# Side-chain choices in a minibinder against a HAD superfamily hydrolase

A surface that mixes oily side chains, exposed backbone groups and charges poses a chemical problem: a binder has to cover the nonpolar parts while making up for any water it strips from the polar ones. The target here, a putative hydrolase of the HAD superfamily from Bacillota, presented such a surface to a 65-residue minibinder.

Target sequence: MTDDTLIVFIDCGDTIIDESTEVRDDRGIVQKADVIPGADKAIKAIKEAGYPIVMVADGEALSFFNMMHDHGLYDCFDAMIYSENVKARKPDPRMFKAAWGAVNASPEDAWRTVMIGNNLARDVKGANALGIHSIFLDWSPRYPKVAADASEQPNSTIHTPSELLPLLNQLQQQLLASSR

Starting binder: MKKERKPTKEEKKELYKFIDGILSLPDKKIKKILKNFYANLFFNGVPEEDFEKEAEKYIKYKKSQ

Here is the predicted structure of the unmutated complex.
């Protein structure tokens, strides 16, 4: 299949969900959390635009299910990849390879894949190592905002989730123009 | 891909924990949600059918209590 539609990989904590608002039960499972302002609208708009979306998140499967279900976002995702189940954490390539596999893609689709995340050492570094276009969301007060070296340099930087869809549309247009 | 294998004790425990968290939903929704969960595990060489069998047994057990 010749498909040049961008595949969207996206982190959860401090990318969609404000981690400071997480309420965990006795098992350590998130039962409640707030979205980052505009993140719910952004995810819905990305899905409406026709981009496949795969969550690639370090943590507990049930926590991410709860958070996405409670905000009506669960059905926006074509798949959700959790480090709890993969037994590896970003930037380990297994997390990204699982995400491709979940949408019947492969590492050969890196040229049309983006990774949106807030962690330079995990999300950006992992994406860069695999030729995935890295989009750094510079929002979180909890993680470094300065790349430690070239491996952590993002291809694009945004500051709010509302910037996502316009950026994705721009990247999609550039991809199509390059294909002629 | 890796050679097919049976789910480990830990993988089953993770599956049961996830099922416990969604058991109140309608059966049709539970099956749909579990399909996404299996995608996480299939990459590690465990066939979806084996997890599906484990999930069905566990759900039946829990709903009979």
């Amino acid at each position: 299949m010749t498909d040049d539609t961008l595949i969207v990989f996206i982190d959860c904590g401090d990318t969609i969900i404000d981690e400071s608002t997480e309420v965990r039960d006795d098992r350590g499972i998130v039962q409640k959390a707030d979205v980052i302002p505009g993140a719910d609208k952004a995810i819905k708009a990305i899905k409406e635009a026709g981009y496949p979306i795969v969550m690639v998140a370090d943590g507990e499967a049930l926590s991410f299910f709860n958070m996405m279900h409670d905000h009506g976002l669960y059905d926006c995702f074509d798949a959700m990849i959790y480090s709890e189940n993969v037994k590896a954490r970003k930037p380990d390539p297994r997390m990204f390879k699982a995400a491709w596999g979940a949408v019947n893609a492969s590492p050969e689709d890196a040229w049309r894949t983006v990774m949106i995340g807030n962690n330079l050492a995990r999300d950006v570094k992992g994406a860069n190592a695999l030729g995935i276009h890295s989009i750094f969301l510079d929002w979180s007060p909890r993680y470094p905002k300065v790349a430690a070296d070239a491996s952590e340099q993002p291809n694009s930087t945004i500051h709010t989730p509302s910037e996502l869809l316009p950026l994705l549309n721009q990247l999609q247009q550039q991809l199509l123009a390059s294909s002629r | 891909m890796k050679k097919e294998r049976k789910p480990t004790k830990e993988e089953k425990k993770e599956l049961y924990k996830f099922i416990d968290g969604i058991l109140s939903l309608p059966d049709k929704k539970i099956k749909k949600i579990l399909k996404n969960f299996y995608a996480n595990l299939f990459f590690n060489g465990v066939p979806e059918e084996d997890f599906e069998k484990e999930a069905e047994k566990y759900i039946k057990y829990k709903k009979s209590q």

All structures and outcomes below were computed rather than measured, so real binding may differ.

The binder laid its first two helices across the site. On the target, A61, L62, F65 and Y74 formed a largely nonpolar patch beside a strand running from M80 to Y82. Beyond the strand came E84, N85, V86 and K87, with a helix bearing A98 and A102 nearby. Each round mutated the working design, meaning the best binder so far, and was compared with it.

## Helix 2 along the target's strand

In round 1, F37->Y in the binder's helix 2 was predicted to be beneficial. The phenylalanine had rested against the target's A61 and N85. Tyrosine kept those contacts and added a hydrogen bond to N85, which suggests that a ring with a polar tip suited this border between nonpolar and polar surface. Y37 entered the working design.

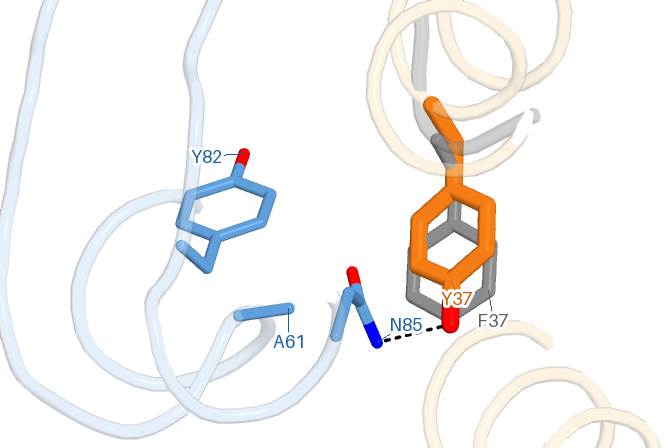
F37->Y near the target's A61, Y82 and N85, with the old side chain in gray, the new one in orange and target residues in blue. Only one of the repeated predictions is pictured each time, with dashes for its possible hydrogen bonds; the discussion ignores those that don't recur across predictions.

Round 2 tried N36->W at the neighboring position, and it scored far below the working design. The asparagine had lain against the target's A79 and hydrogen-bonded to the backbone of M80. With tryptophan the binder could not be placed reliably, perhaps because the large ring had no room beside the strand.

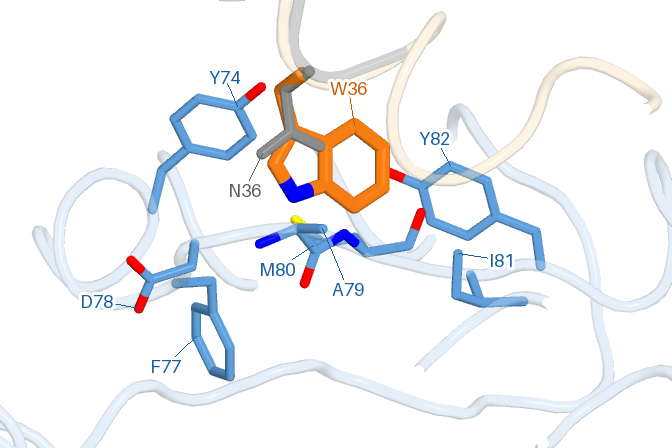
N36->W laid onto the earlier pose, near the target's Y74, A79 and M80.

F42->P, in round 3, was computed to be strongly unfavorable. The binder's F42 had made no lasting contact with the target, yet the variant had no dependable bound arrangement. Proline lacks a backbone NH and restricts the chain, so at this position it may have distorted helix 2.

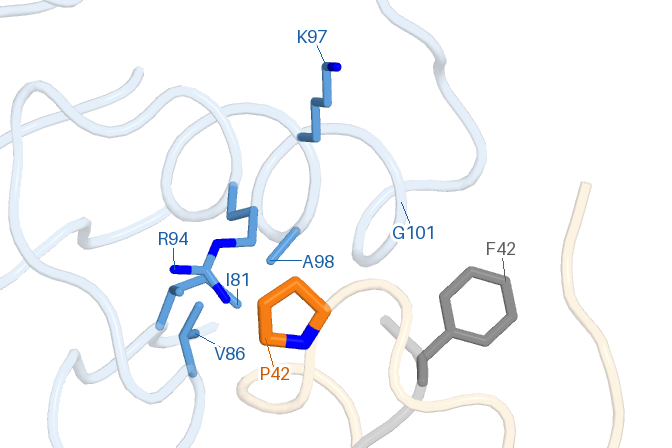
F42->P laid onto the earlier pose, with the target's R94, K97 and A98.

Round 4 tested N36->A, which was predicted to be neutral. Alanine gave up the contacts with the target's A79 and M80 and only grazed Y74, while the binder's K32 lost its salt bridge to the target's D75. Those interactions seemed dispensable, and position 36 appeared to tolerate trimming better than bulk. The working design kept N36.

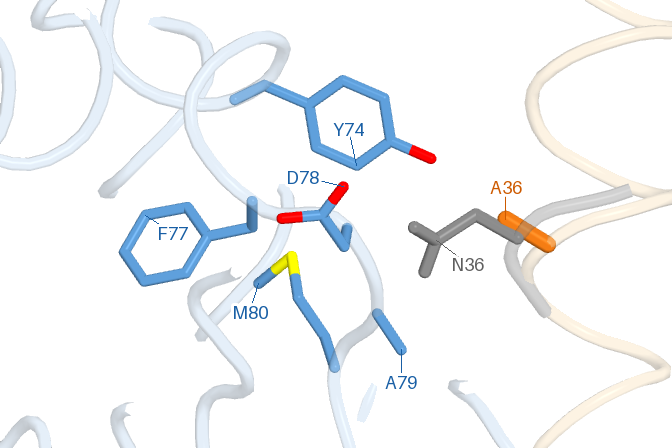
N36->A beside the target's Y74, A79 and M80.

Round 5 combined N36->D, Y37->F and F42->K, and ranked lower. D36 traded the asparagine's contacts for a hydrogen bond to the target's Y74. F37 still touched the target's N85 but lost the hydrogen bond and the contact with A61, and K42 remained unengaged. Undoing round 1 plausibly contributed, as might placing an acid near the target's D78, but the effects could not be separated.

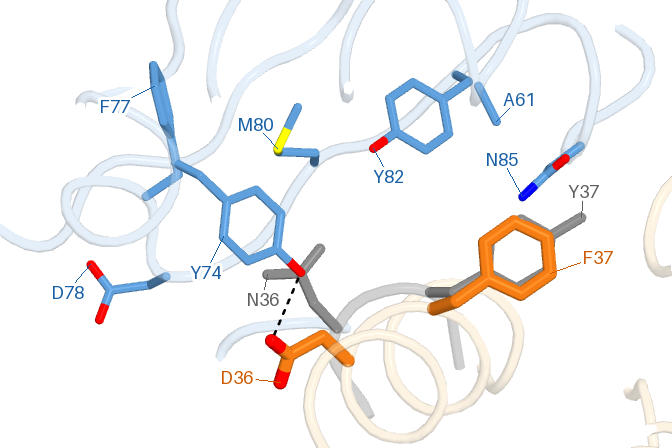
N36->D and Y37->F among the target's A61, Y74, D78, M80 and N85.

## The flanks of the interface

In round 6, E14->R in helix 1, together with K29->Y and F43->I in helix 2, gave a much poorer predicted binder. Beforehand, E14 had touched the target's E84 and formed a salt bridge with K87, K29 had brushed the target's H69, and F43 had covered the target's K97 and A98. No reliable complex emerged afterward. Arginine facing K87 could have been repulsive, although any of the mutations may have shared the blame.

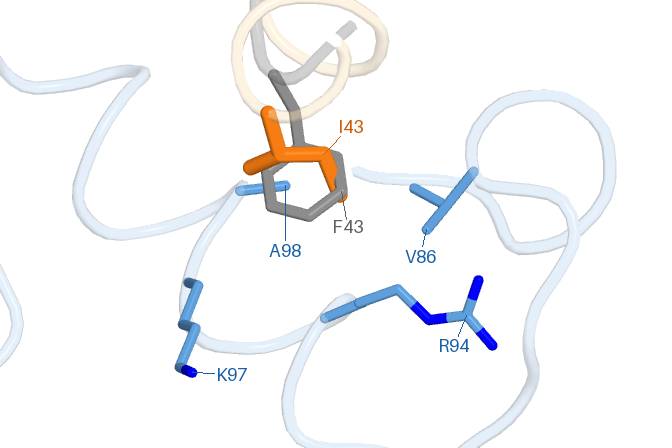
F43->I near the target's V86, R94, K97 and A98.

Round 7 brought together K29->E, I33->M and F43->I, and scored far below the working design. E29 moved from the target's H69 to F65, and M33 reached the target's A61, L62 and F65 where isoleucine had met F65 and Y74. I43 lost hold of the target.

The whole binder shifted, bringing its K32 against the target's Y74 and its N40 against V86. Helix 1 lost the salt bridges from its E10 and K17 to the target's K87 and E84, respectively, along with the contact between its E14 and E84. The new contacts apparently did not repay the rearrangement, though no mutation could be singled out.

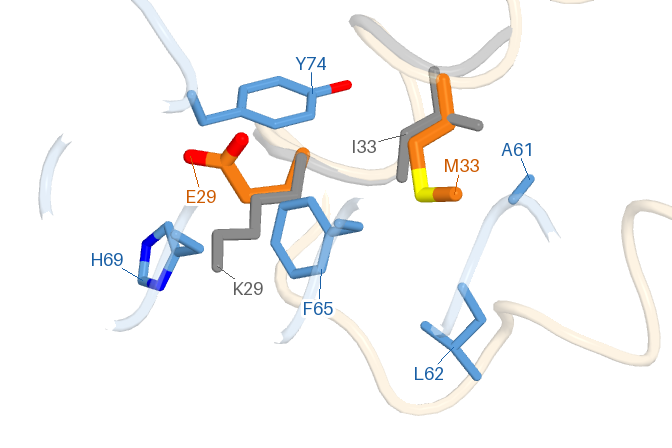
I33->M and K29->E near the target's L62, F65, H69 and Y74, with the old binder laid onto the new pose.

With A39->I in helix 2, round 8 ranked about level with the working design. Isoleucine reached the target's A102, whereas alanine had no stable partner at that stage. Extra nonpolar contact did not automatically bring a gain, and A39 stayed.

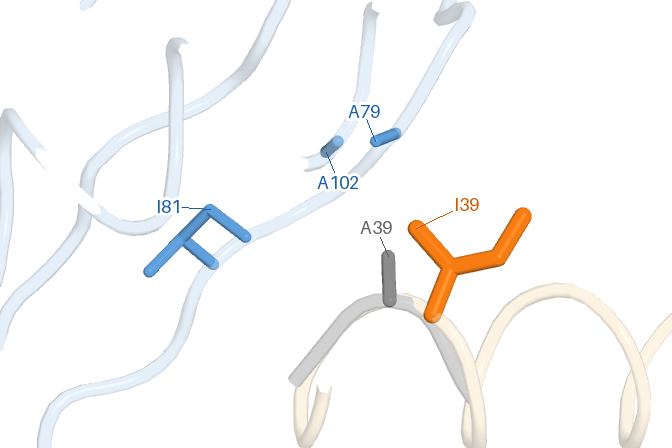
A39->I beside the target's A79, I81 and A102.

## Helix 1 and the nonpolar patch

Round 9 introduced K17->V, which was computed to be favorable. The lysine had formed a salt bridge with the target's E84, while valine made only glancing contact with the target's R27 and L62. These contacts did not readily explain the gain. Exposed salt bridges often contribute little, since water competes for both charges and a flexible side chain must be held still. V17 was carried forward.

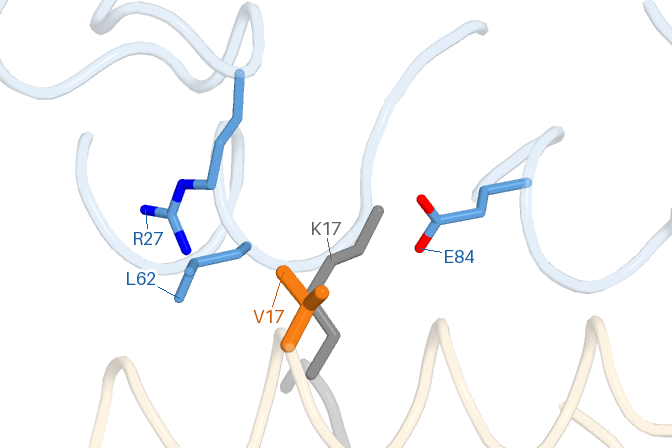
K17->V near the target's R27, L62 and E84.

Next door, F18->I in round 10 was predicted to be highly deleterious. The phenylalanine had nestled against the target's A61, L62 and F65, and without it the binder's placement became uncertain. Isoleucine is also hydrophobic, so the patch probably called for the reach and flat face of the ring.

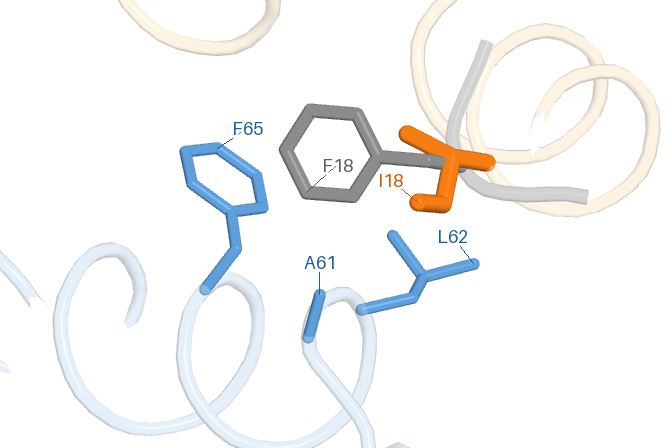
F18->I at the target's A61, L62 and F65.

## The middle and end of helix 2

Round 11 tested F42->K alone, and the result was predicted to be neutral. Lysine formed a hydrogen bond to the target's N104 where phenylalanine had no regular contact, but the mutation was not kept. This tolerance made K42 an unlikely cause of the decline in round 5, and it fitted a backbone explanation for round 3.

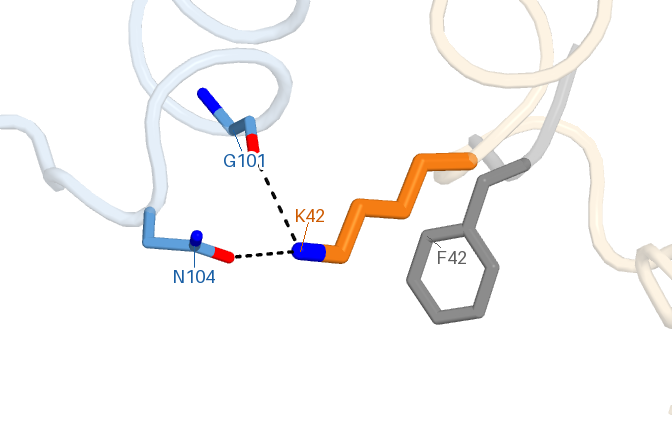
F42->K beside the target's G101 and N104.

Y37->R, in round 12, ranked far lower. Arginine left the tyrosine's place by the target's A61 and N85, leaning instead on Y74 and hydrogen-bonding to the backbone of F77 and D78. The binder moved: its L41 gained contact with the target's I81, its N40 let go of M80 and I81, and its E10 lost the salt bridge to K87. A long, charged chain seemed unable to hold helix 2 as the ring had.

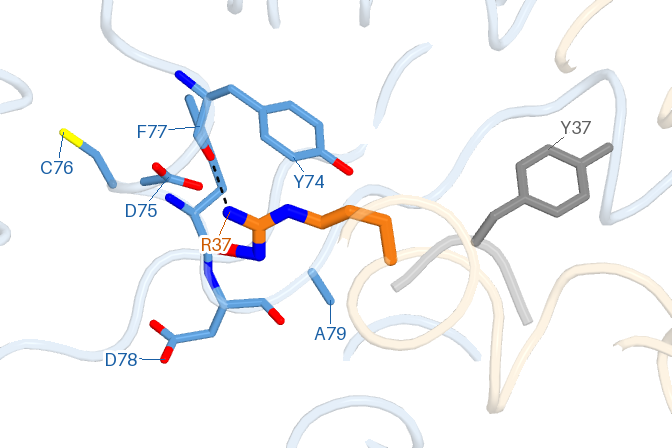
Y37->R near the target's Y74, F77 and D78, with the old binder laid onto the new pose.

Round 13 joined Y37->F, F43->G and N44->F, a set computed to be very unfavorable. F37 stayed against the target's A61 and N85 without the hydrogen bond. G43 abandoned the target's K97, A98 and G101, and F44 exchanged a hydrogen bond to the backbone of the target's N85 for contact with A98. The missing hydroxyl, the lost packing and glycine's flexibility could all have played a part.

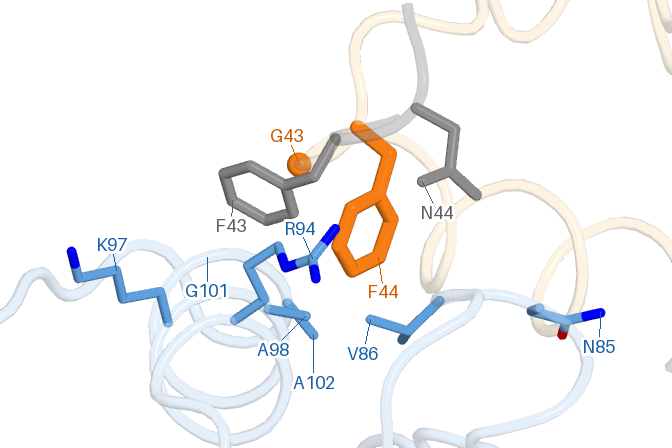
N44->F and F43->G near the target's N85, K97, A98 and G101.

## The connecting loop and the face of helix 2

In round 14, L25->N in the loop between helices 1 and 2 scored far below the working design. Leucine had lain against the target's F65, and the asparagine variant found no convincing position on the target. A small amide was probably a poor replacement for hydrocarbon against that ring.

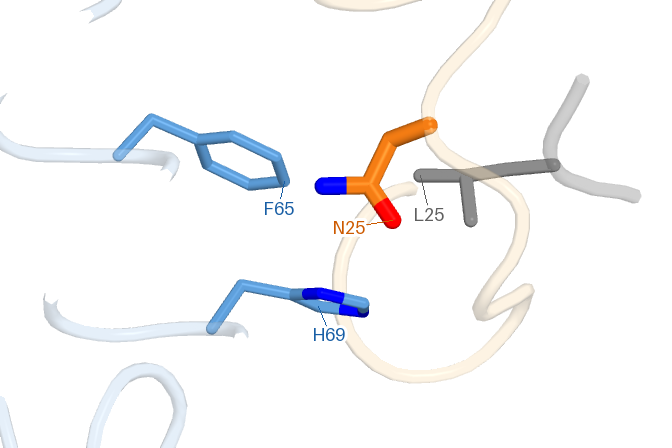
L25->N laid onto the earlier pose, beside the target's F65 and H69.

Round 15 combined F42->K, F43->P and N44->L, yielding a better predicted binder. Position 42 had no persistent contact before or after. P43 retained the target's A98 but not K97 or G101, and L44 replaced the hydrogen bond to the target's N85 backbone with light contact to N85 and V86.

The contacts alone did not account for the improvement. Proline may have been easier to accommodate at 43 than at 42 because it lay nearer the end of the helix. K42 had been neutral alone, but neither of the other mutations was isolated, so the credit belonged to the set. All three joined the working design.

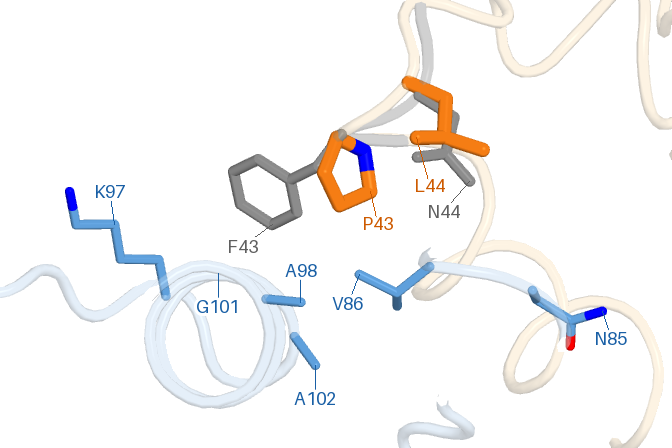
F43->P and N44->L near the target's N85, V86 and A98.

L25->H, in round 16, was predicted to be strongly deleterious. The loop leucine had by then been resting on the target's F65 and H69, whereas histidine only skimmed those residues, N66 and D70. The binder's E14 also lost a hydrogen bond to the target's N85, and its A39 parted from A102. As with asparagine, a more polar side chain appeared to cover this edge of the patch poorly.

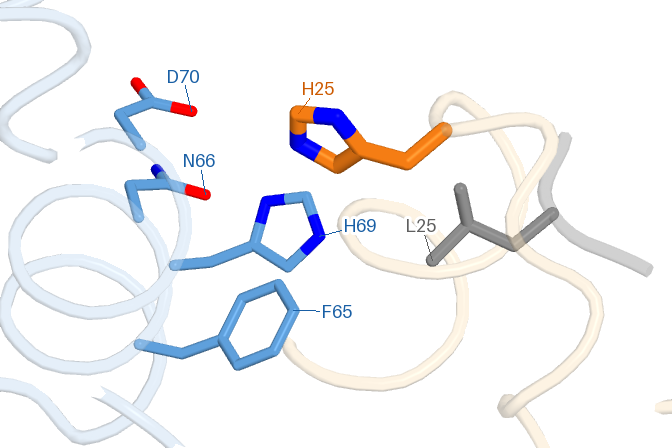
L25->H near the target's F65, N66, H69 and D70, with the old binder laid onto the new pose.

Round 17 tried Y37->N, which ranked much lower. Asparagine made only faint contact with the target's Y82 and N85, losing the tyrosine's packing and hydrogen bond. Although the binder's L41 came against N85, its E14, K32 and N36 lost their polar links to the target's N85, D75 and Y74, respectively. A hydrogen-bonding group apparently did little here without a ring to fill the space and position it.

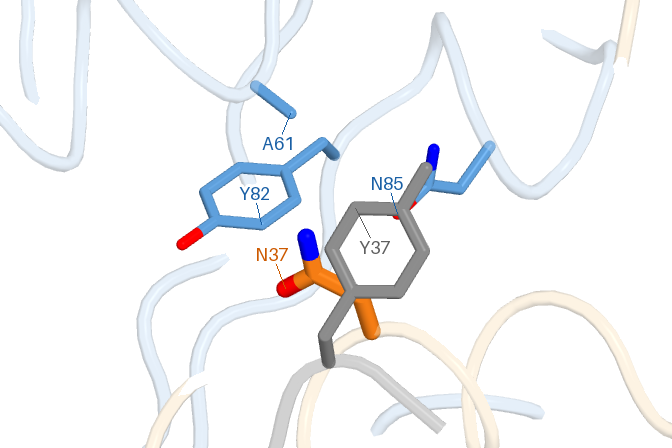
Y37->N beside the target's A61, Y82 and N85.

## The interface as a whole

The best design overall came from round 15. It carried K17->V, F37->Y, F42->K, F43->P and N44->L, ranked far higher than the starting binder, and had a confidently predicted interface.

Final binder: MKKERKPTKEEKKELYVFIDGILSLPDKKIKKILKNYYANLKPLGVPEEDFEKEAEKYIKYKKSQ

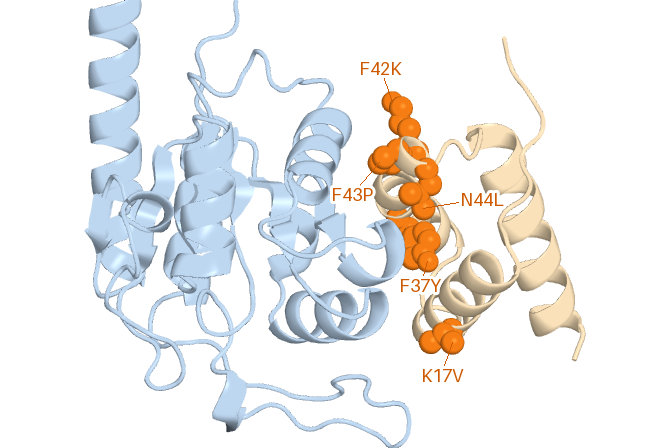
The final complex, with the target in pale blue, the binder in pale orange and side chains that differ from the start as orange spheres.

The predictions favored well-fitting hydrophobic cover around the target's F65, with an aromatic ring at binder position 18 and leucine at 25, accompanied by I22 and I33. At binder position 37 they favored tyrosine, which both lay against the target's A61 and N85 and hydrogen-bonded to N85. The best design also retained N40, bonded to the backbone of the target's M80 and Y82, the acids E10 and E14 opposite the target's K87, and K32 opposite D75, although none of these was mutated alone.

Elsewhere on the binder, valine was preferred to lysine at 17, and lysine, proline and leucine were favored as a group at 42 to 44. Alanine at 36 and isoleucine at 39 were tolerated. The predictions argued against a bulky ring at 36, proline at 42, polar replacements at 25, and giving up the aromatic side chain at either 18 or 37.